Mutating a minibinder against a bacterial histidine triad nucleotide-binding protein

The target is a bacterial histidine triad nucleotide-binding protein: MPEDCLFCRIVAGEVPADVVHESGTAVAFRDANPQAPVHVLVVPRRHEPDLATLTRADADAASGVLRAIADVAEAEGVAGGYRIVLNTGASAGQSVFHVHAHVLGGRDLAWPPG

The starting design is a helical minibinder of 81 residues: SALAEFTAAADKALKDAFDFYRPKIKKAKNKKPLKKLAREIFMGILQLFLNSQFAKLFSKKELEQIAKDKTAAMDKFLKEQ

Folding the sequences together gives this model.
Amino acid sequence: MPEDCLFCRIVAGEVPADVVHESGTAVAFRDANPQAPVHVLVVPRRHEPDLATLTRADADAASGVLRAIADVAEAEGVAGGYRIVLNTGASAGQSVFHVHAHVLGGRDLAWPPG
Amino acid sequence: SALAEFTAAADKALKDAFDFYRPKIKKAKNKKPLKKLAREIFMGILQLFLNSQFAKLFSKKELEQIAKDKTAAMDKFLKEQ
Repeated sequence: MPEDCLFCRIVAGEVPADVVHESGTAVAFRDANPQAPVHVLVVPRRHEPDLATLTRADADAASGVLRAIADVAEAEGVAGGYRIVLNTGASAGQSVFHVHAHVLGGRDLAWPPG
Repeated sequence: SALAEFTAAADKALKDAFDFYRPKIKKAKNKKPLKKLAREIFMGILQLFLNSQFAKLFSKKELEQIAKDKTAAMDKFLKEQ
């Protein structure tokens, strides 16, 4: 486990976060700078830098992230319309290299996505 | 403004971290290692904001001023512990 990963520290309870859901495989917490009325980050408890590495290393952890996303969307009242964003690599906007899915909802979401 | 909202979000995140670490530092037998760890965590939180996609809306000068102000706030907090 990388000692310098902020998301690992959140999962470990070493950094305070507004946790809204957790399971044996995933933790979900509110983004500190929300871009929508609902903006929740869903992270696997295990540290992997991107989705490809996570799915190859631990399919159950990857599935756990997807299940937590669905649970978060229901709990946050956005099951009828939300967007999931996983940014991979710096050029796609990834700044923390621990897999995290953005769950965005509570407003109309524009197309194109970027 | 977007800058004011960004700054307020960074302030809140750091304040929550200060409040989380304050009682832990108070109880610590040796405060120095815990203050060092806390400062590393505070810097990580600040860098999360400064390296975010939303931060790209602001000039380098604006981001440097936020970094200067928040670094001073965390150092003041730790000095007071």

The site consists mostly of target loops. From the binder's first helix, Ala9 rests on target Asn33, Ala17 and Phe20 lie against Pro16, and Tyr21 hydrogen-bonds to the backbone of Glu14. From its second helix, Ile41 meets target Arg9 and Val15, Ile45 meets Val15, Leu48 meets Leu6, and Phe49 meets Ala32. Gln53, in the third helix, reaches target Gly93.

All structures here are computer models, and the outcomes are predicted from them rather than measured. Each mutant is made from, and compared with, the current lead, which at first is the starting design.

Would A9P make the binder better? Result: probably not; it looks far worse. Binder Ala9 sits against target Asn33, and with proline there the model finds no reliable binding arrangement. Proline lacks the backbone NH that a helix uses for hydrogen bonding, so it may distort the first helix.

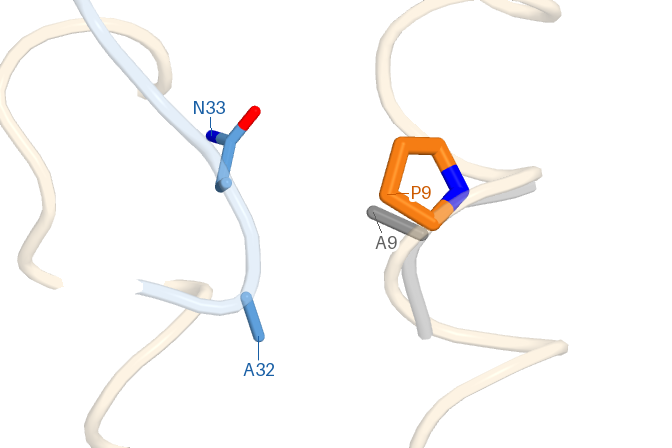
A9P near target Ala32 and Asn33, with the old side chain gray, the new one orange and target residues blue. Here and below, any dashes link polar atoms that lie close in one sampled model; the description keeps to bonds found in a majority of the models.

Does F49A hurt binding? Result: yes, it is predicted to hurt badly. The second helix gives up the ring that covers target Ala32, and the binder's placement becomes uncertain. A methyl group probably cannot fill that space.

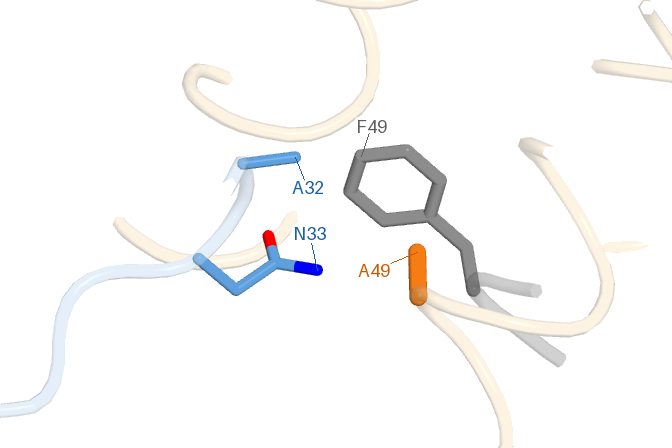
F49A beside target Ala32 and Asn33.

If A9Y were made, would you call the binder stronger or weaker? Result: much weaker, by prediction. No convincing complex emerges. The likely reason is that the gap between the first helix and target Asn33 accommodates alanine but not a bulky ring.

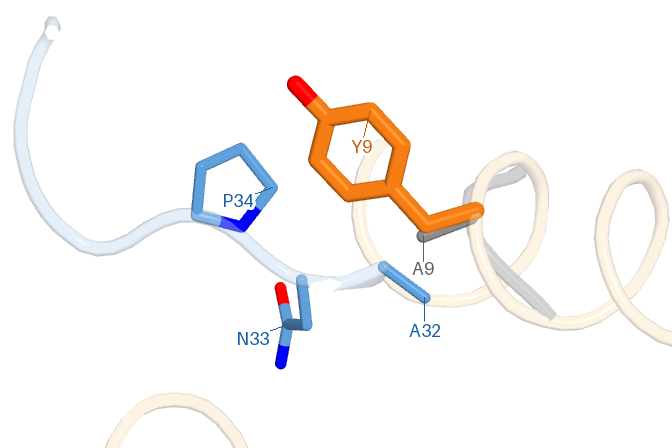
A9Y with target Ala32, Asn33 and Pro34.

What does F6T+F20K do to the interaction? Result: it is expected to loosen it greatly. In the current lead's first helix, Phe6 grazes target Asn33 and Phe20 covers Pro16. The mutant cannot be placed with confidence. Losing aromatic surface is a plausible cause, but this pair does not tell us each mutation's share.

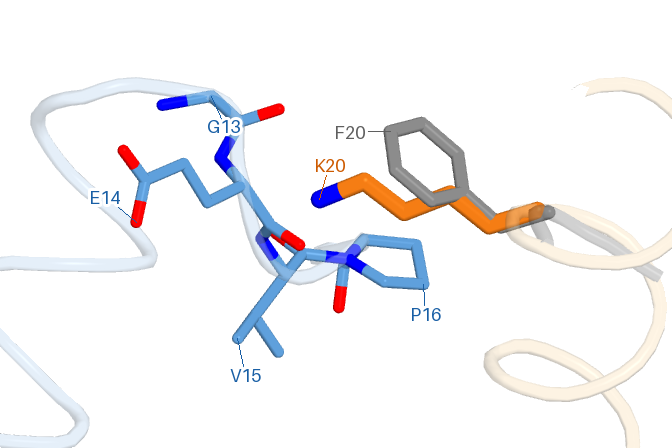
F20K, laid onto the earlier design's pose, with target Gly13, Glu14, Val15 and Pro16.

True or false: the D16A mutant and the current lead are predicted to bind about equally? Result: false; the mutant is predicted to bind far worse. Binder Asp16, in the first helix, only brushes target Pro16, yet alanine leaves no dependable complex. So faint a contact does not explain the loss.

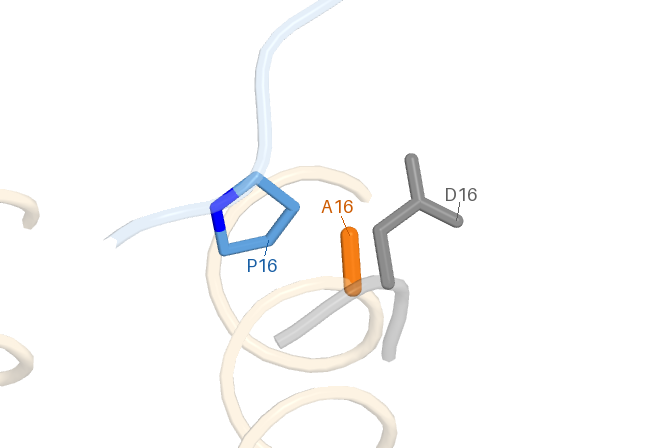
D16A next to target Pro16.

Any binding penalty from L37Y? Result: yes, a predicted penalty. Leu37, in the binder's second helix, hardly reaches target Arg9, whereas tyrosine lies against it and hydrogen-bonds to target Glu14. Elsewhere, binder Phe49 gains contact with target Asn33, while binder Gln53 leaves Gly93. The ring may shift the binder at a cost that outweighs its new contacts.

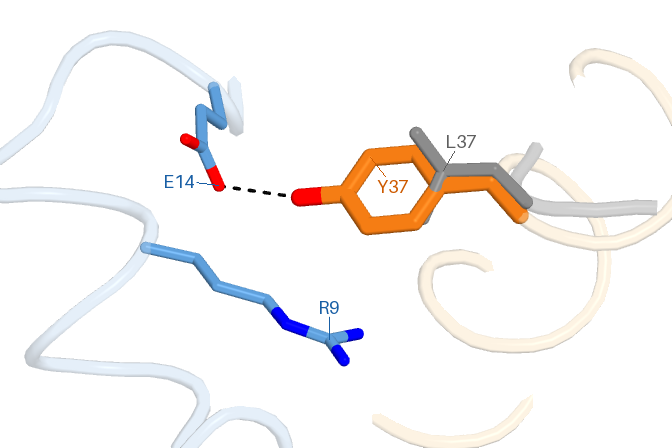
L37Y with target Arg9 and Glu14.

Would L37F make the binder better? Result: probably not; it looks far worse. Leucine's light touch on target Arg9 gives way to a complex too uncertain to interpret. Both rings tried here seem to fit poorly, and tyrosine's hydrogen bond perhaps softens the damage.

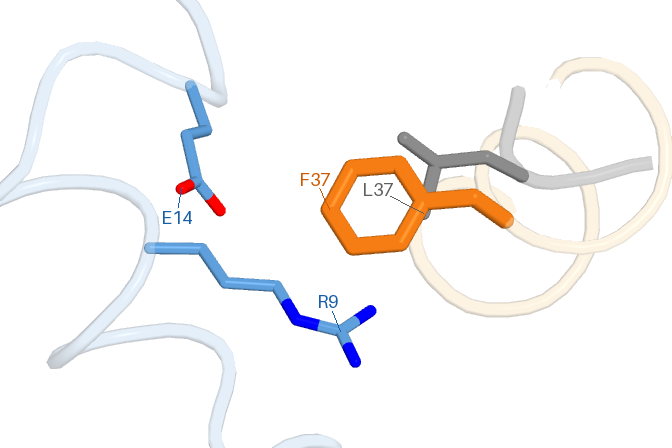
L37F with target Arg9 and Glu14.

Does Y21F hurt binding? Result: yes, severely, in the prediction. The mutation removes just the hydroxyl of binder Tyr21, the residue that hydrogen-bonds to the backbone of target Glu14, and the model no longer settles on a binding mode. That bond probably fastens the first helix to the loop.

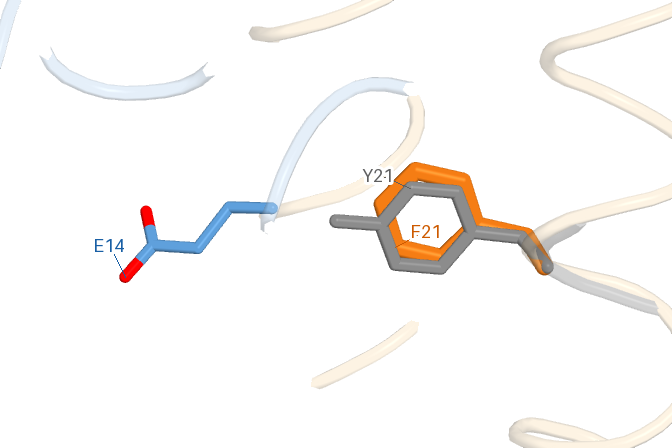
Y21F, laid onto the earlier design's pose, beside target Glu14.

With F20H, would you call the binder stronger or weaker? Result: far weaker, as computed. Binder Phe20 lies on target Pro16, and the histidine mutant yields no trustworthy arrangement. Proline rings pair well with aromatic faces, but histidine's may be too small and polar for this spot.

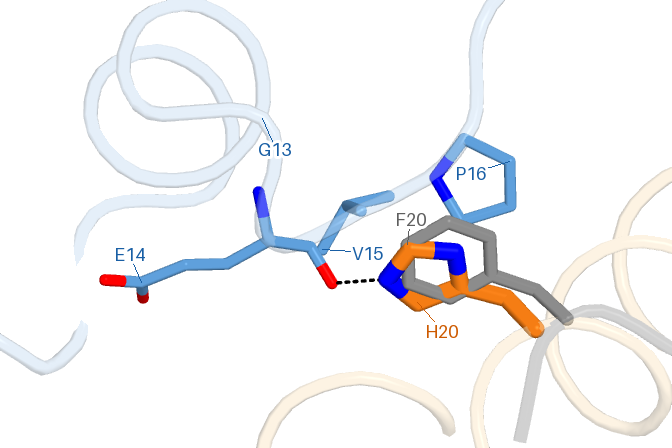
F20H with target Gly13, Glu14, Val15 and Pro16.

What does D16K do to the interaction? Result: it is predicted to tighten it. Where aspartate skims target Pro16, binder Lys16 packs against it. Alanine also removes the negative charge and fares badly, so the gain more likely comes from lysine's long hydrocarbon stem or its positive charge. This mutant becomes the current lead.

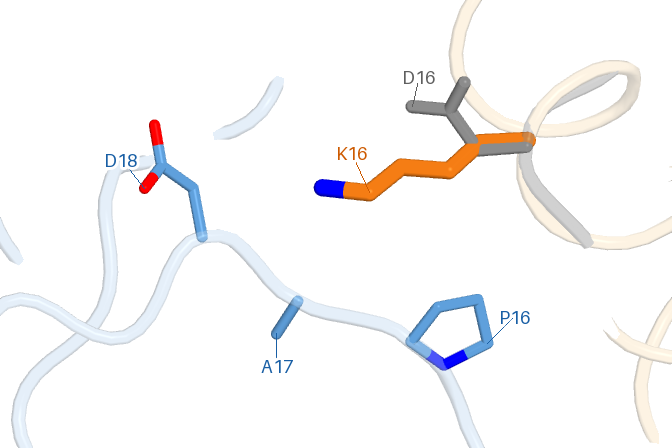
D16K near target Pro16, Ala17 and Asp18.

True or false: F20V leaves predicted binding about equal to the current lead's? Result: false; modelled binding is far worse. Without the ring on target Pro16, the binder has no well-defined position. Valine is hydrophobic but short and branched. Together with histidine, it suggests that this position needs both size and a nonpolar face.

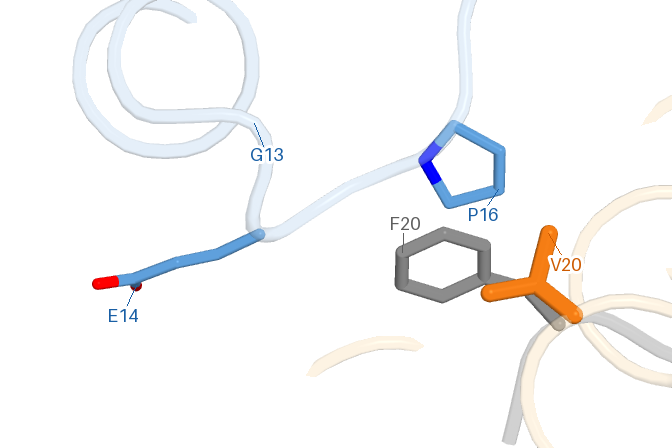
F20V with target Gly13, Glu14 and Pro16.

Any binding penalty from L48Y? Result: none; it brings a large predicted bonus. Leu48, in the binder's second helix, contacts target Leu6. Tyrosine keeps that contact, extends to target Phe7 and Val96, and hydrogen-bonds to Asp31. Binder Phe49 also picks up target Asn33. A ring tipped with a hydroxyl appears well matched to a hydrophobic patch bordered by an acid. L48Y joins D16K in the current lead.

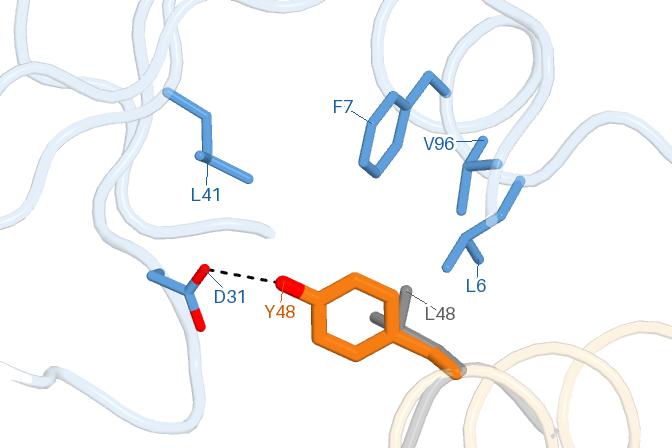
L48Y among target Leu6, Phe7, Asp31, Leu41 and Val96.

Would N51G make the binder better? Result: probably not; it looks essentially unchanged. Asparagine and glycine alike make only glancing contact with target Ser95, so this second-helix side chain seems to contribute little. The current lead keeps Asn51.

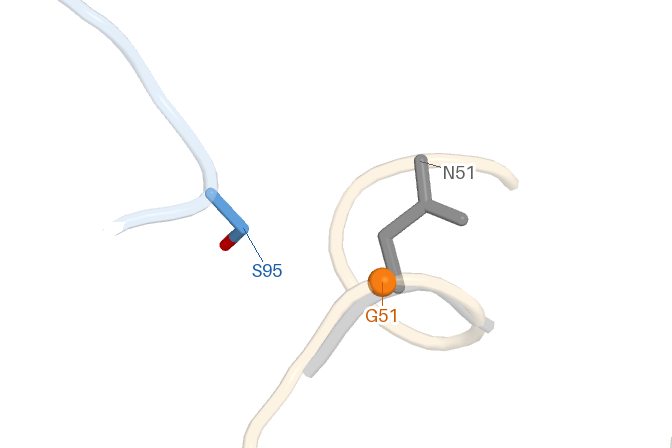
N51G beside target Ser95.

Does G44L+F54Q hurt binding? Result: no, it is predicted to help. Gly44, in the binder's second helix, scarcely meets target Leu6, while leucine settles against both Asp4 and Leu6. In the third helix, Gln54 contacts target Gln35 as Phe54 does. Binder Ile41 loses a contact with target Glu14. Leucine plausibly fills a gap and steadies the helix, and glutamine may suit a polar neighbor, but neither is tested alone. Both enter the current lead.

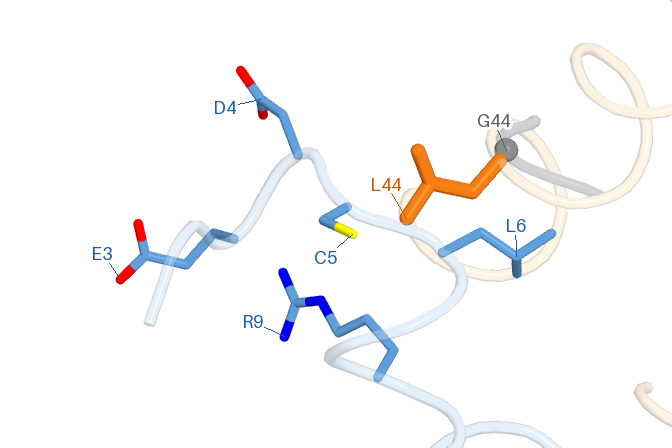
G44L with target Glu3, Asp4, Cys5, Leu6 and Arg9.

If A13Y were made, would you call the binder stronger or weaker? Result: much weaker, the prediction says. Ala13, in the binder's first helix, lightly touches target Ala32. Tyrosine presses on target Val15 and Ala32 and hydrogen-bonds to the backbone of Pro16. However, binder Tyr48 loses its bond to target Asp31, and binder Phe49 parts from Asn33. The added bulk may lever the second helix out of position.

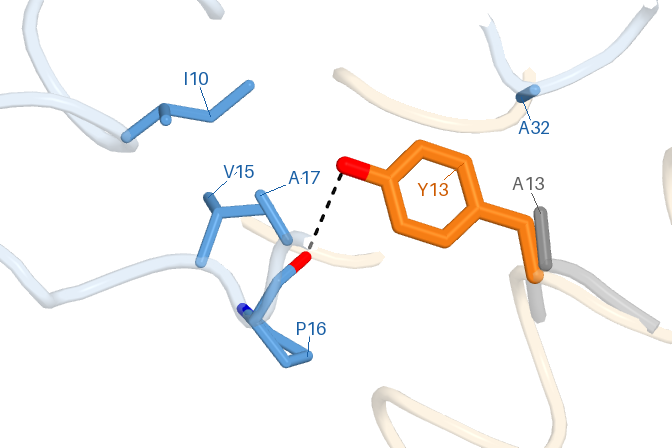
A13Y among target Ile10, Val15, Pro16, Ala17 and Ala32.

What does A17F do to the interaction? Result: it is expected to loosen it. Binder Ala17 sits snugly on target Pro16, which the larger phenylalanine only grazes. Binder Ile41 regains target Glu14, but Ile45 loses target Val15 and Phe49 loses target Asn33. The ring probably lacks room and displaces its neighbors. The current lead keeps Ala17.

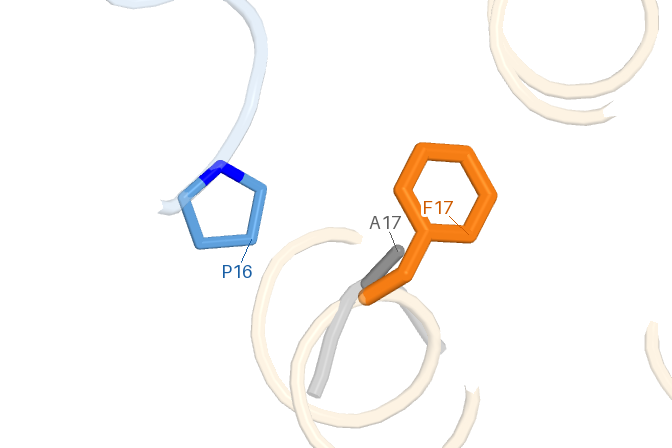
A17F next to target Pro16.

The best design overall carries D16K+G44L+L48Y+F54Q. It is predicted to bind far better than the start, through a confidently modelled interface that also includes a salt bridge from binder Glu40 to target Arg9.

Its sequence is: SALAEFTAAADKALKKAFDFYRPKIKKAKNKKPLKKLAREIFMLILQYFLNSQQAKLFSKKELEQIAKDKTAAMDKFLKEQ

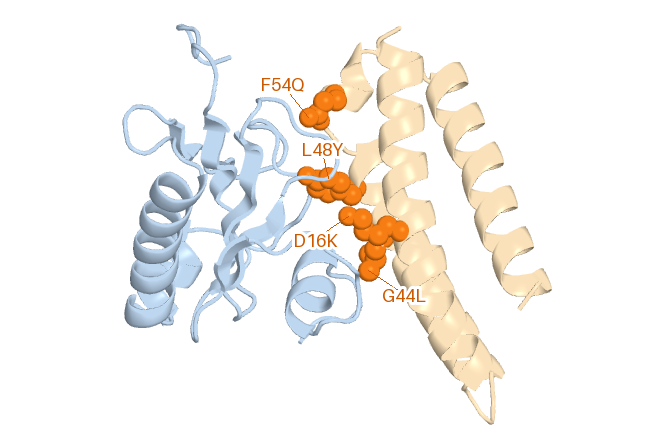
The whole final complex, with the target pale blue, the binder pale orange and side chains that differ from the start as orange spheres.

So what does this target want from a binder? Around target Pro16, the predictions favor a long lysine at binder position 16, a small alanine at 17 and phenylalanine at 20, with Tyr21 offering its hydroxyl to the target's Glu14 backbone. On the second helix they favor Tyr48, which spans the target's Leu6, Phe7 and Val96 patch and bonds to Asp31, and a large Phe49 over target Ala32 and Asn33. Binder Leu44 and Gln54 are favored as a pair. Binder Ile41 and Ile45 give target Val15 a nonpolar cover, though neither is varied here.

The predictions disfavor proline at binder position 9, aromatic rings at 9, 13, 17 and 37, and trimming the side chains at 20, 21 or 49. A new contact is worth having only if the rest of the interface can accommodate it.